Antibody Fv variants against Bacillales Immunity protein 50

Target, Immunity protein 50 (possibly one domain of it): MFVMNLEDVNLEMDKINAYLRRCLWMDFEFCMMSAGQIVLSGSIDQSNEYAIDIVFDQPYFVSTLFLWHTDTSKVFIELASEDEEIEFNKKYRTEIGNYIFKINVEYFDRPPIFIAAKKISCIILDENPFREQ

Starting Fv: VH: EVQLVQSGAEVKKPGSSVKVSCKASGYTSTFYVISWVRQAPGQGLEWMGVIYPFLDKINYAQKFQGRVTITADESTSTAYMELSSLRSEDTAVYYCAREDLLSTKPETYWGQGTLVTVSS VL: NFMLTQPHSVSESPGKTVTISCTRSSGSIRRNTVQWYQQRPGSAPTTVIYENSERPSGVPDRFSGSIDSSSNSASLTISGLKTEDEADYYCQSYDSSSIADVFGGGTKLTVL

In silico complex, binder last:
Amino acid sequence: MFVMNLEDVNLEMDKINAYLRRCLWMDFEFCMMSAGQIVLSGSIDQSNEYAIDIVFDQPYFVSTLFLWHTDTSKVFIELASEDEEIEFNKKYRTEIGNYIFKINVEYFDRPPIFIAAKKISCIILDENPFREQ
Amino acid sequence: EVQLVQSGAEVKKPGSSVKVSCKASGYTSTFYVISWVRQAPGQGLEWMGVIYPFLDKINYAQKFQGRVTITADESTSTAYMELSSLRSEDTAVYYCAREDLLSTKPETYWGQGTLVTVSS
Amino acid sequence: NFMLTQPHSVSESPGKTVTISCTRSSGSIRRNTVQWYQQRPGSAPTTVIYENSERPSGVPDRFSGSIDSSSNSASLTISGLKTEDEADYYCQSYDSSSIADVFGGGTKLTVL
Repeated sequence: MFVMNLEDVNLEMDKINAYLRRCLWMDFEFCMMSAGQIVLSGSIDQSNEYAIDIVFDQPYFVSTLFLWHTDTSKVFIELASEDEEIEFNKKYRTEIGNYIFKINVEYFDRPPIFIAAKKISCIILDENPFREQ
Repeated sequence: EVQLVQSGAEVKKPGSSVKVSCKASGYTSTFYVISWVRQAPGQGLEWMGVIYPFLDKINYAQKFQGRVTITADESTSTAYMELSSLRSEDTAVYYCAREDLLSTKPETYWGQGTLVTVSS
Repeated sequence: NFMLTQPHSVSESPGKTVTISCTRSSGSIRRNTVQWYQQRPGSAPTTVIYENSERPSGVPDRFSGSIDSSSNSASLTISGLKTEDEADYYCQSYDSSSIADVFGGGTKLTVL
């Protein structure tokens, strides 16, 4: 049971946050789970091709929407703090040994999306999704 | 926190090329943007192009397309701008400007500028 | 593609307040953040406002930035003017569709 190195997890999250920092917006949707993975796919609207995939391997817990709009002016994804992790595992009776990812949603009165998983990957599909056509 | 040090002033003849360097020191990360901006004597700031090293993304202002080349060497924390086919109108101070995309205060840092004089 | 238009010059007496405008020609001023740079004679630009209204460390709170959707403009306001504020000021934003920085033409501030 291999857990991704923390330095590599941070690098993937940094890549996600840096990419989204220069986006005007991004609409994310929960894609299908297959082969022990969850994929969140971002696009500038539903009729466009995906610009970014966020892949979680060996997911253990998911609390999410199927579709949401992201405030790209704020940090999109981060690890839960030590205190948040303790509260999370207590509240949901979840097994230790996973990274707990917190994804911030635009609407100020919504709780964050939480994903507990062993690995994360950022796949940039389009480095300029706002180009004029 | 971040300092940008550019290469020294240059005097060039028309038709030649110039390559200006911009070295970052202090705290650095791989998730940054470098823009190149020039300023002719008595004129305003004119954007030339940008590089996003972590995306392998480069874009040039249309005016300079075909004459400008922007690169980055992450091992030395140095960005480069090369302008070819120089004309007297290219006489200007050339600046690099850097933004760290992960900073909680993503202000732009400017290099000290490099004077390039094109004279016959 | 859009332009940012600034007045060529403004002047005001020490201790007074000045506002420098930056008007976007097409698309909403809110689409991309606006930065403001100060350039003293013979020096490189330095950031005085980023993300519309935020001040870097070391920039006094008498510098403020704002956005007005109805006039489609940004403003830099400098209160309590000092002679050291005499400089050129540039606004800047992003054109996300062309992946370009857009600069205003610059405003020369004279403190009389």

The site centers on a target helix running through L11 to C23. Heavy-chain F31, F54, L101 and L102 surround target A18, while heavy-chain E99 and light-chain E51 form salt bridges with target R22 and R21, respectively. Numbering is sequential along each chain.

All structures and binding outcomes here are computed, not measured. Each mutant is built on and compared with the template, meaning the best design so far.

Heavy-chain V33I/L101H/L102F ranks far worse than the starting template. The two leucines cover target D14, N17, A18 and R22, and heavy-chain V33 grazes that arginine. A polar histidine and two bulkier side chains may fit this surface poorly, but there is no reliable pose to check.

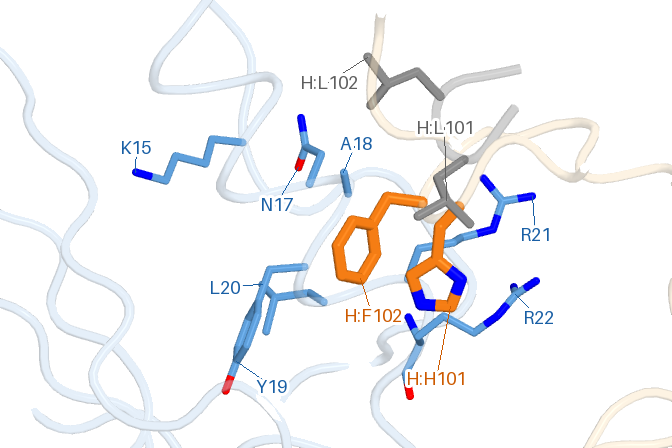
Heavy-chain L101H/L102F overlaid on the template pose near target N17, A18, R21 and R22, with old side chains gray, new ones orange and target residues blue. Each close-up shows one of several predicted models, with close polar atoms joined by dashes; the description keeps to bonds found in a majority of the models.

Heavy-chain F31R/S103D is predicted to destabilize the complex severely. The phenylalanine lies against target L11, D14, K15 and A18, and the serine's backbone hydrogen-bonds to target R21. The mutant cannot be placed with confidence; trading a well-packed ring for a charge is one plausible cause.

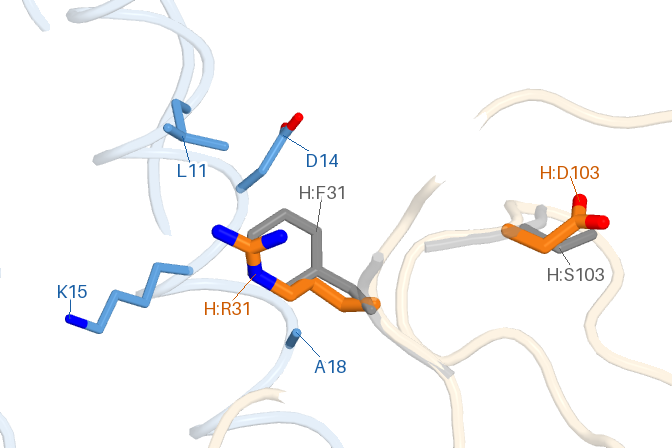
Heavy-chain F31R/S103D overlaid on the template pose, with target L11, D14, K15 and A18.

Pairing heavy-chain L101I with light-chain Y94F ranks much worse. Both original residues touch target R22, the tyrosine also through a hydrogen bond. Isoleucine branches closer to the backbone and phenylalanine lacks the hydroxyl, so either conservative swap could matter. No dependable pose emerges.

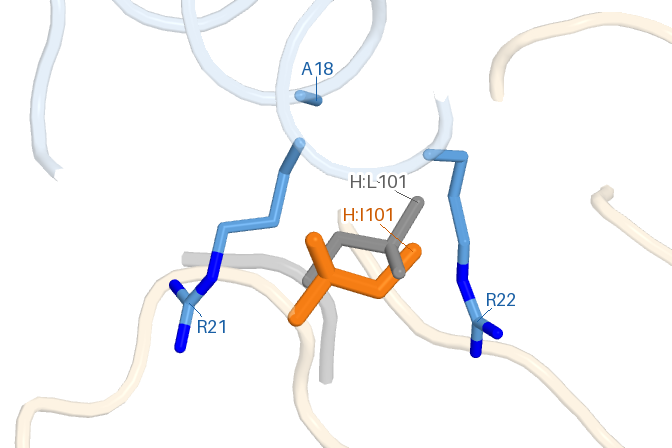
Heavy-chain L101I beside target A18, R21 and R22.

Light-chain T33Y alone ranks worse. The threonine has no consistent target contact and the mutant's placement is uncertain, so contacts offer no explanation. The starting design remains the template.

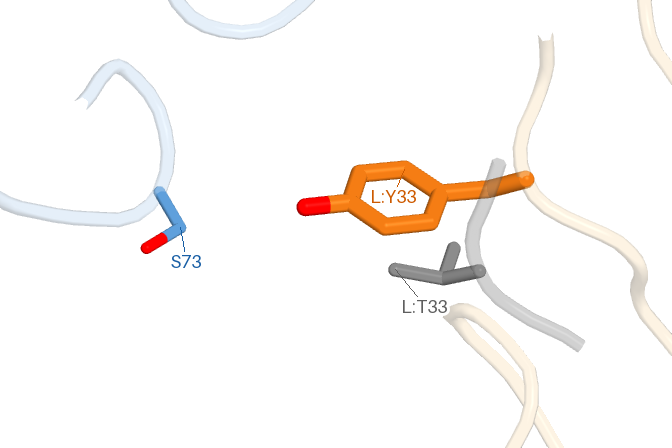
Light-chain T33Y with target S73.

Heavy-chain T104E is predicted to stabilize the complex and becomes the template. Neither residue makes a persistent target contact at this stage. A negative charge in CDR-H3 might complement the arginines on the target helix, but that is only an inference.

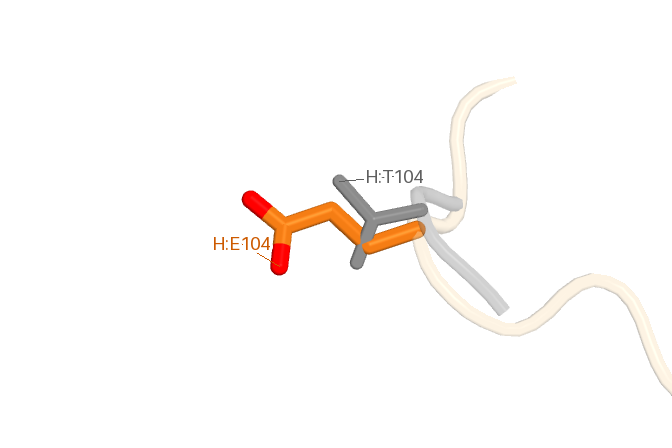
Heavy-chain T104E, with no target residue near enough to draw.

Heavy-chain P106L with light-chain I99L ranks better, and both swaps carry forward. They keep their respective partners, target R21 and N128. The backbone of light-chain S97 gains a hydrogen bond to target N128, while heavy-chain L55 leaves target Y19 and heavy-chain K57 loses its bond to the target E127 backbone. Removing proline may let CDR-H3 relax, though this mixed exchange singles out neither swap.

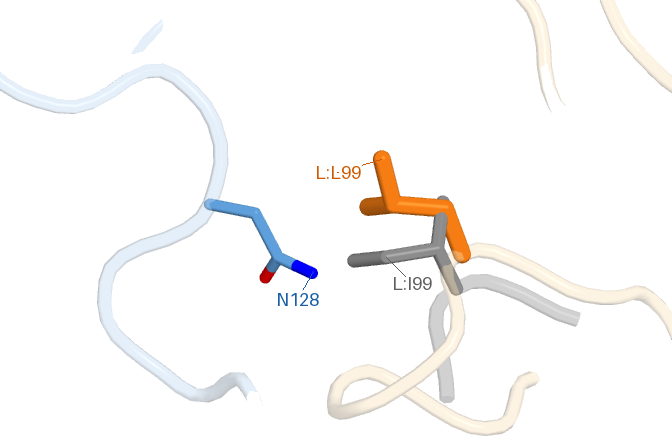
Light-chain I99L next to target N128.

Heavy-chain S103M with light-chain T33Y/S96F is predicted to stabilize the complex greatly, making this mutant the template. Where light-chain S96 touched target L24, the phenylalanine reaches target Y19, R22, C23 and I44, and light-chain Y33 now covers that leucine. Heavy-chain M103 keeps the backbone bond to target R21. The pose shifts, bringing heavy-chain F54 and L55 onto target K15 and releasing the light-chain contacts with target N128.

Broader nonpolar packing probably helps, but the three swaps share the credit. Light-chain T33Y ranked worse alone, so its effect may depend on its neighbors.

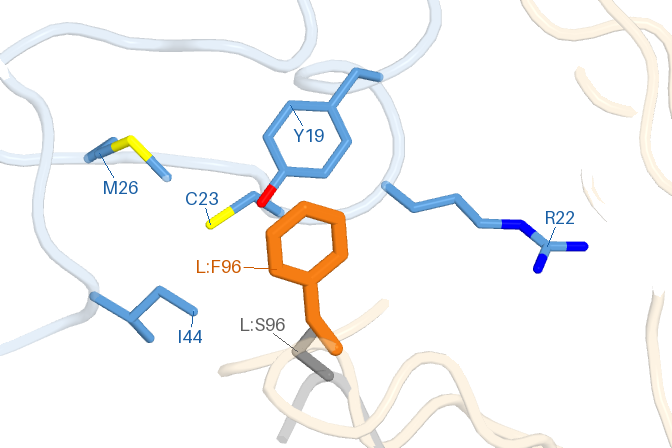
Light-chain S96F among target Y19, R22, C23, M26 and I44, with the old binder overlaid on the new pose.

Heavy-chain M103A with light-chain Y33L/F96L ranks worse. The alanine retains the bond to target R21 and light-chain L33 still meets target L24, but light-chain L96 keeps only target C23 of the ring's partners. Light-chain R31 also trades its bond to target C23 for a backbone bond with target L24. The smaller side chains seem to fill the site less well.

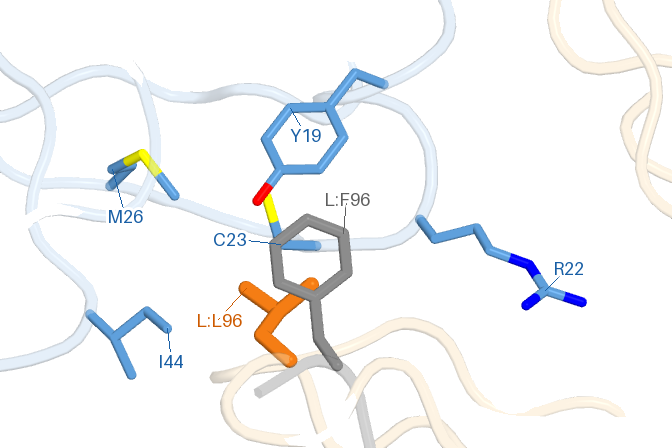
Light-chain F96L with target Y19, R22, C23, M26 and I44.

Light-chain R30P/D101I is predicted to destabilize the complex. The arginine and its proline replacement only brush the target, whereas the aspartate has a salt bridge to target R22 that isoleucine cannot make. The binder shifts, and heavy-chain F54 and L55 lose target K15. The missing charge pair is a likely cost, though proline could also strain CDR-L1.

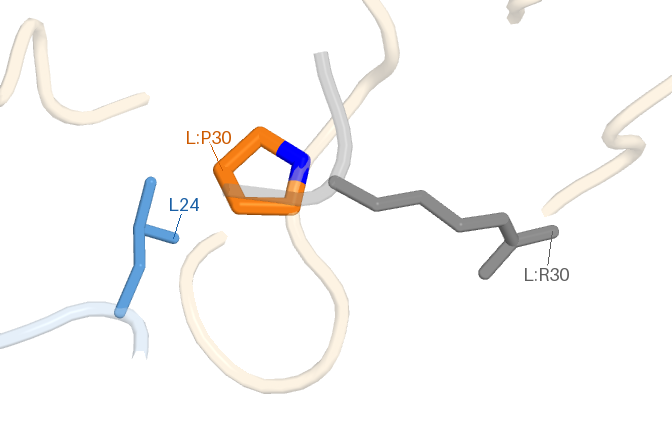
Light-chain R30P beside target L24.

With light-chain R31D/Y94F/F96Y, the mutant ranks worse. Light-chain R31 hydrogen-bonds to the backbone of target C23 and W25 and pairs with target D45; aspartate merely skims target L24, perhaps repelled by D45. Light-chain F94 still rests on target R22. In the shifted pose, light-chain Y96 exchanges target Y19 and I44 for L24 and F130. Losing the arginine's network looks costly, but that swap is not isolated.

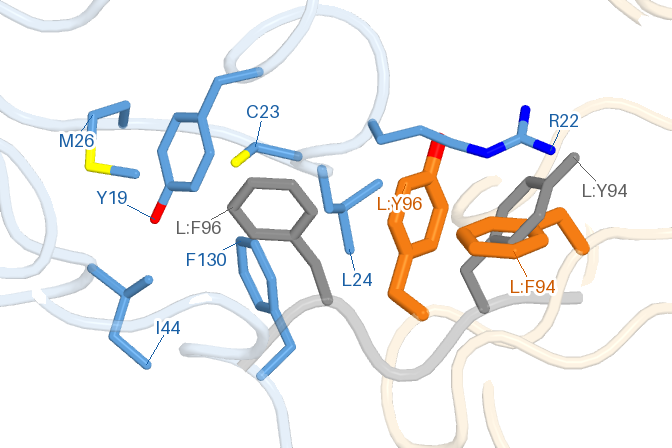
Light-chain Y94F/F96Y with target Y19, R22, C23, L24, I44 and F130.

The single swap heavy-chain F54L ranks far worse. The ring spans target K15, A18 and Y19, and the leucine mutant has no trustworthy pose. Hydrophobicity alone appears insufficient here: the helix probably suits a broad, flat side chain.

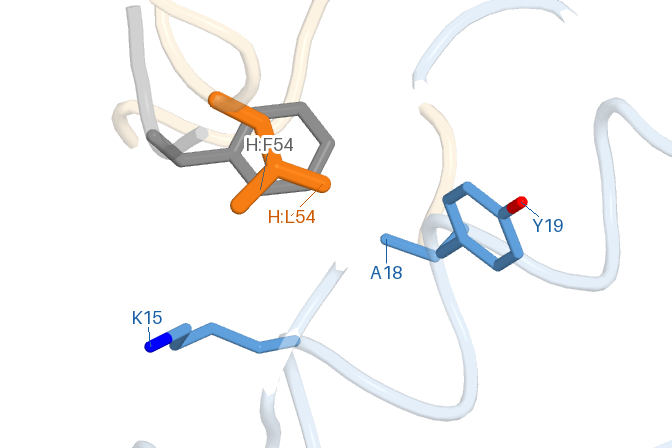
Heavy-chain F54L with target K15, A18 and Y19.

Heavy-chain F31K with light-chain R31I is predicted to destabilize the complex sharply. The lysine gains a salt bridge to target D14 but gives up the ring's packing along the helix. The isoleucine touches target I44 in place of the arginine's polar network, and the pose moves. One new charge pair apparently cannot repay those losses.

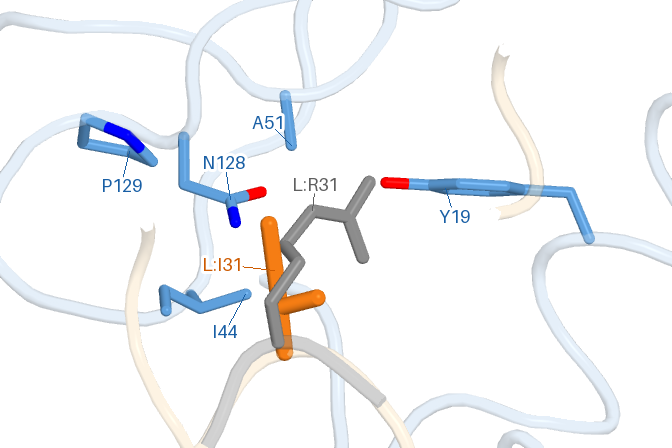
Light-chain R31I near target Y19, I44 and N128, with the old binder overlaid on the new pose.

Combining heavy-chain L55K/L102P with light-chain R31D ranks much worse. In the template, heavy-chain L55 contacts target K15, Y19 and I124, and heavy-chain L102 contacts target D14, N17 and A18. Lysine near target K15 and aspartate near target D45 could both be repelled, while proline could distort CDR-H3. Without a reliable pose, these remain guesses.

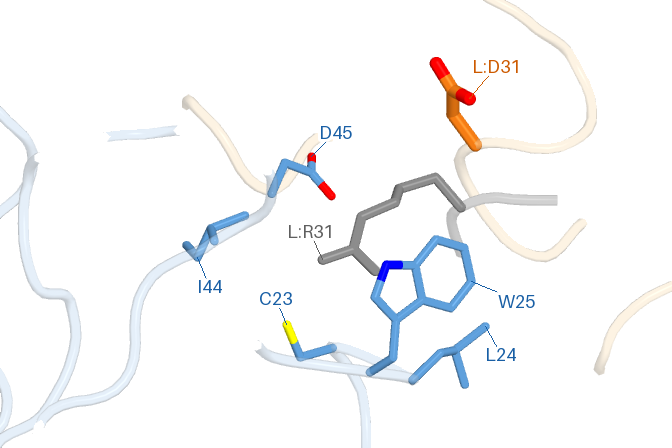
Light-chain R31D overlaid on the template pose, with target C23, L24, W25, I44 and D45.

Heavy-chain L55H with light-chain S98N ranks far worse. The serine hardly reaches target E127, so suspicion falls on putting a polar ring where leucine lay against target K15, Y19 and I124. The mutant's binding mode is unresolved, however, and neither swap is tested alone.

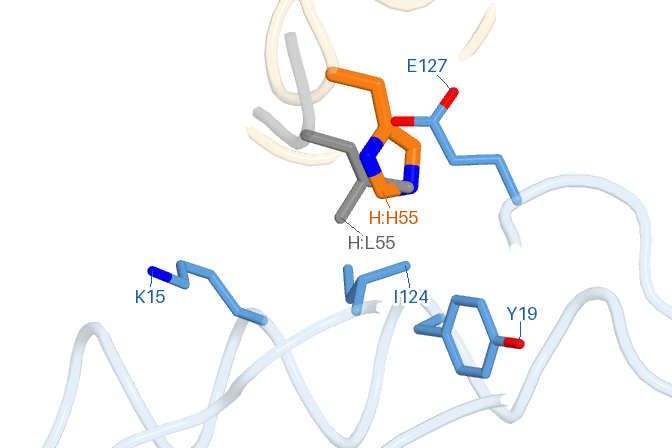
Heavy-chain L55H with target K15, Y19, I124 and E127.

The best design overall carries heavy-chain S103M/T104E/P106L and light-chain T33Y/S96F/I99L. It ranks far better than the start and has a confidently predicted interface.

Final Fv: VH: EVQLVQSGAEVKKPGSSVKVSCKASGYTSTFYVISWVRQAPGQGLEWMGVIYPFLDKINYAQKFQGRVTITADESTSTAYMELSSLRSEDTAVYYCAREDLLMEKLETYWGQGTLVTVSS VL: NFMLTQPHSVSESPGKTVTISCTRSSGSIRRNYVQWYQQRPGSAPTTVIYENSERPSGVPDRFSGSIDSSSNSASLTISGLKTEDEADYYCQSYDFSSLADVFGGGTKLTVL

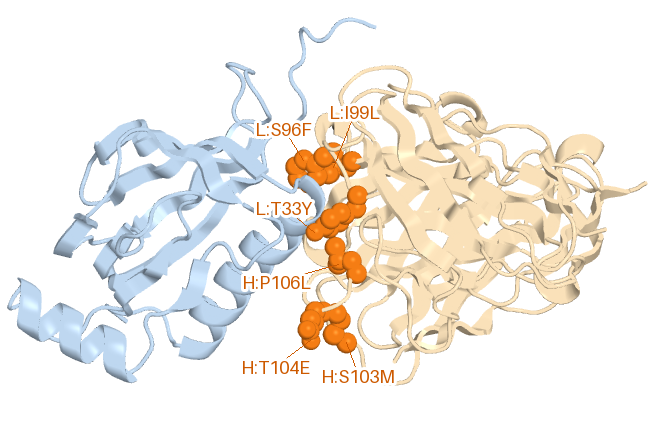
The whole final complex, with the target pale blue, the binder pale orange and side chains that differ from the start as orange spheres.

For this target, the predictions favor nonpolar cover over the helix around target A18: aromatic rings at heavy-chain 31 and 54, and leucines at heavy-chain 55, 101 and 102. Heavy-chain F54 has the cleanest evidence, since the others change only in combinations. They also favor light-chain F96 against target Y19, R22, C23 and I44, in company with light-chain Y33 and heavy-chain M103.

Around that packing, the favored model matches charges: heavy-chain E99 and light-chain D101 with target R22, light-chain E51 with target R21, light-chain R31 with target D45, and heavy-chain K57 with target D126. The backbone at heavy-chain 101, 103 and 104 also holds target R21. The predictions argue against shrinking the contact rings, putting charged or polar groups on the helix-packing positions, removing the partners of target R22 and D45, or introducing proline into the contacting loops.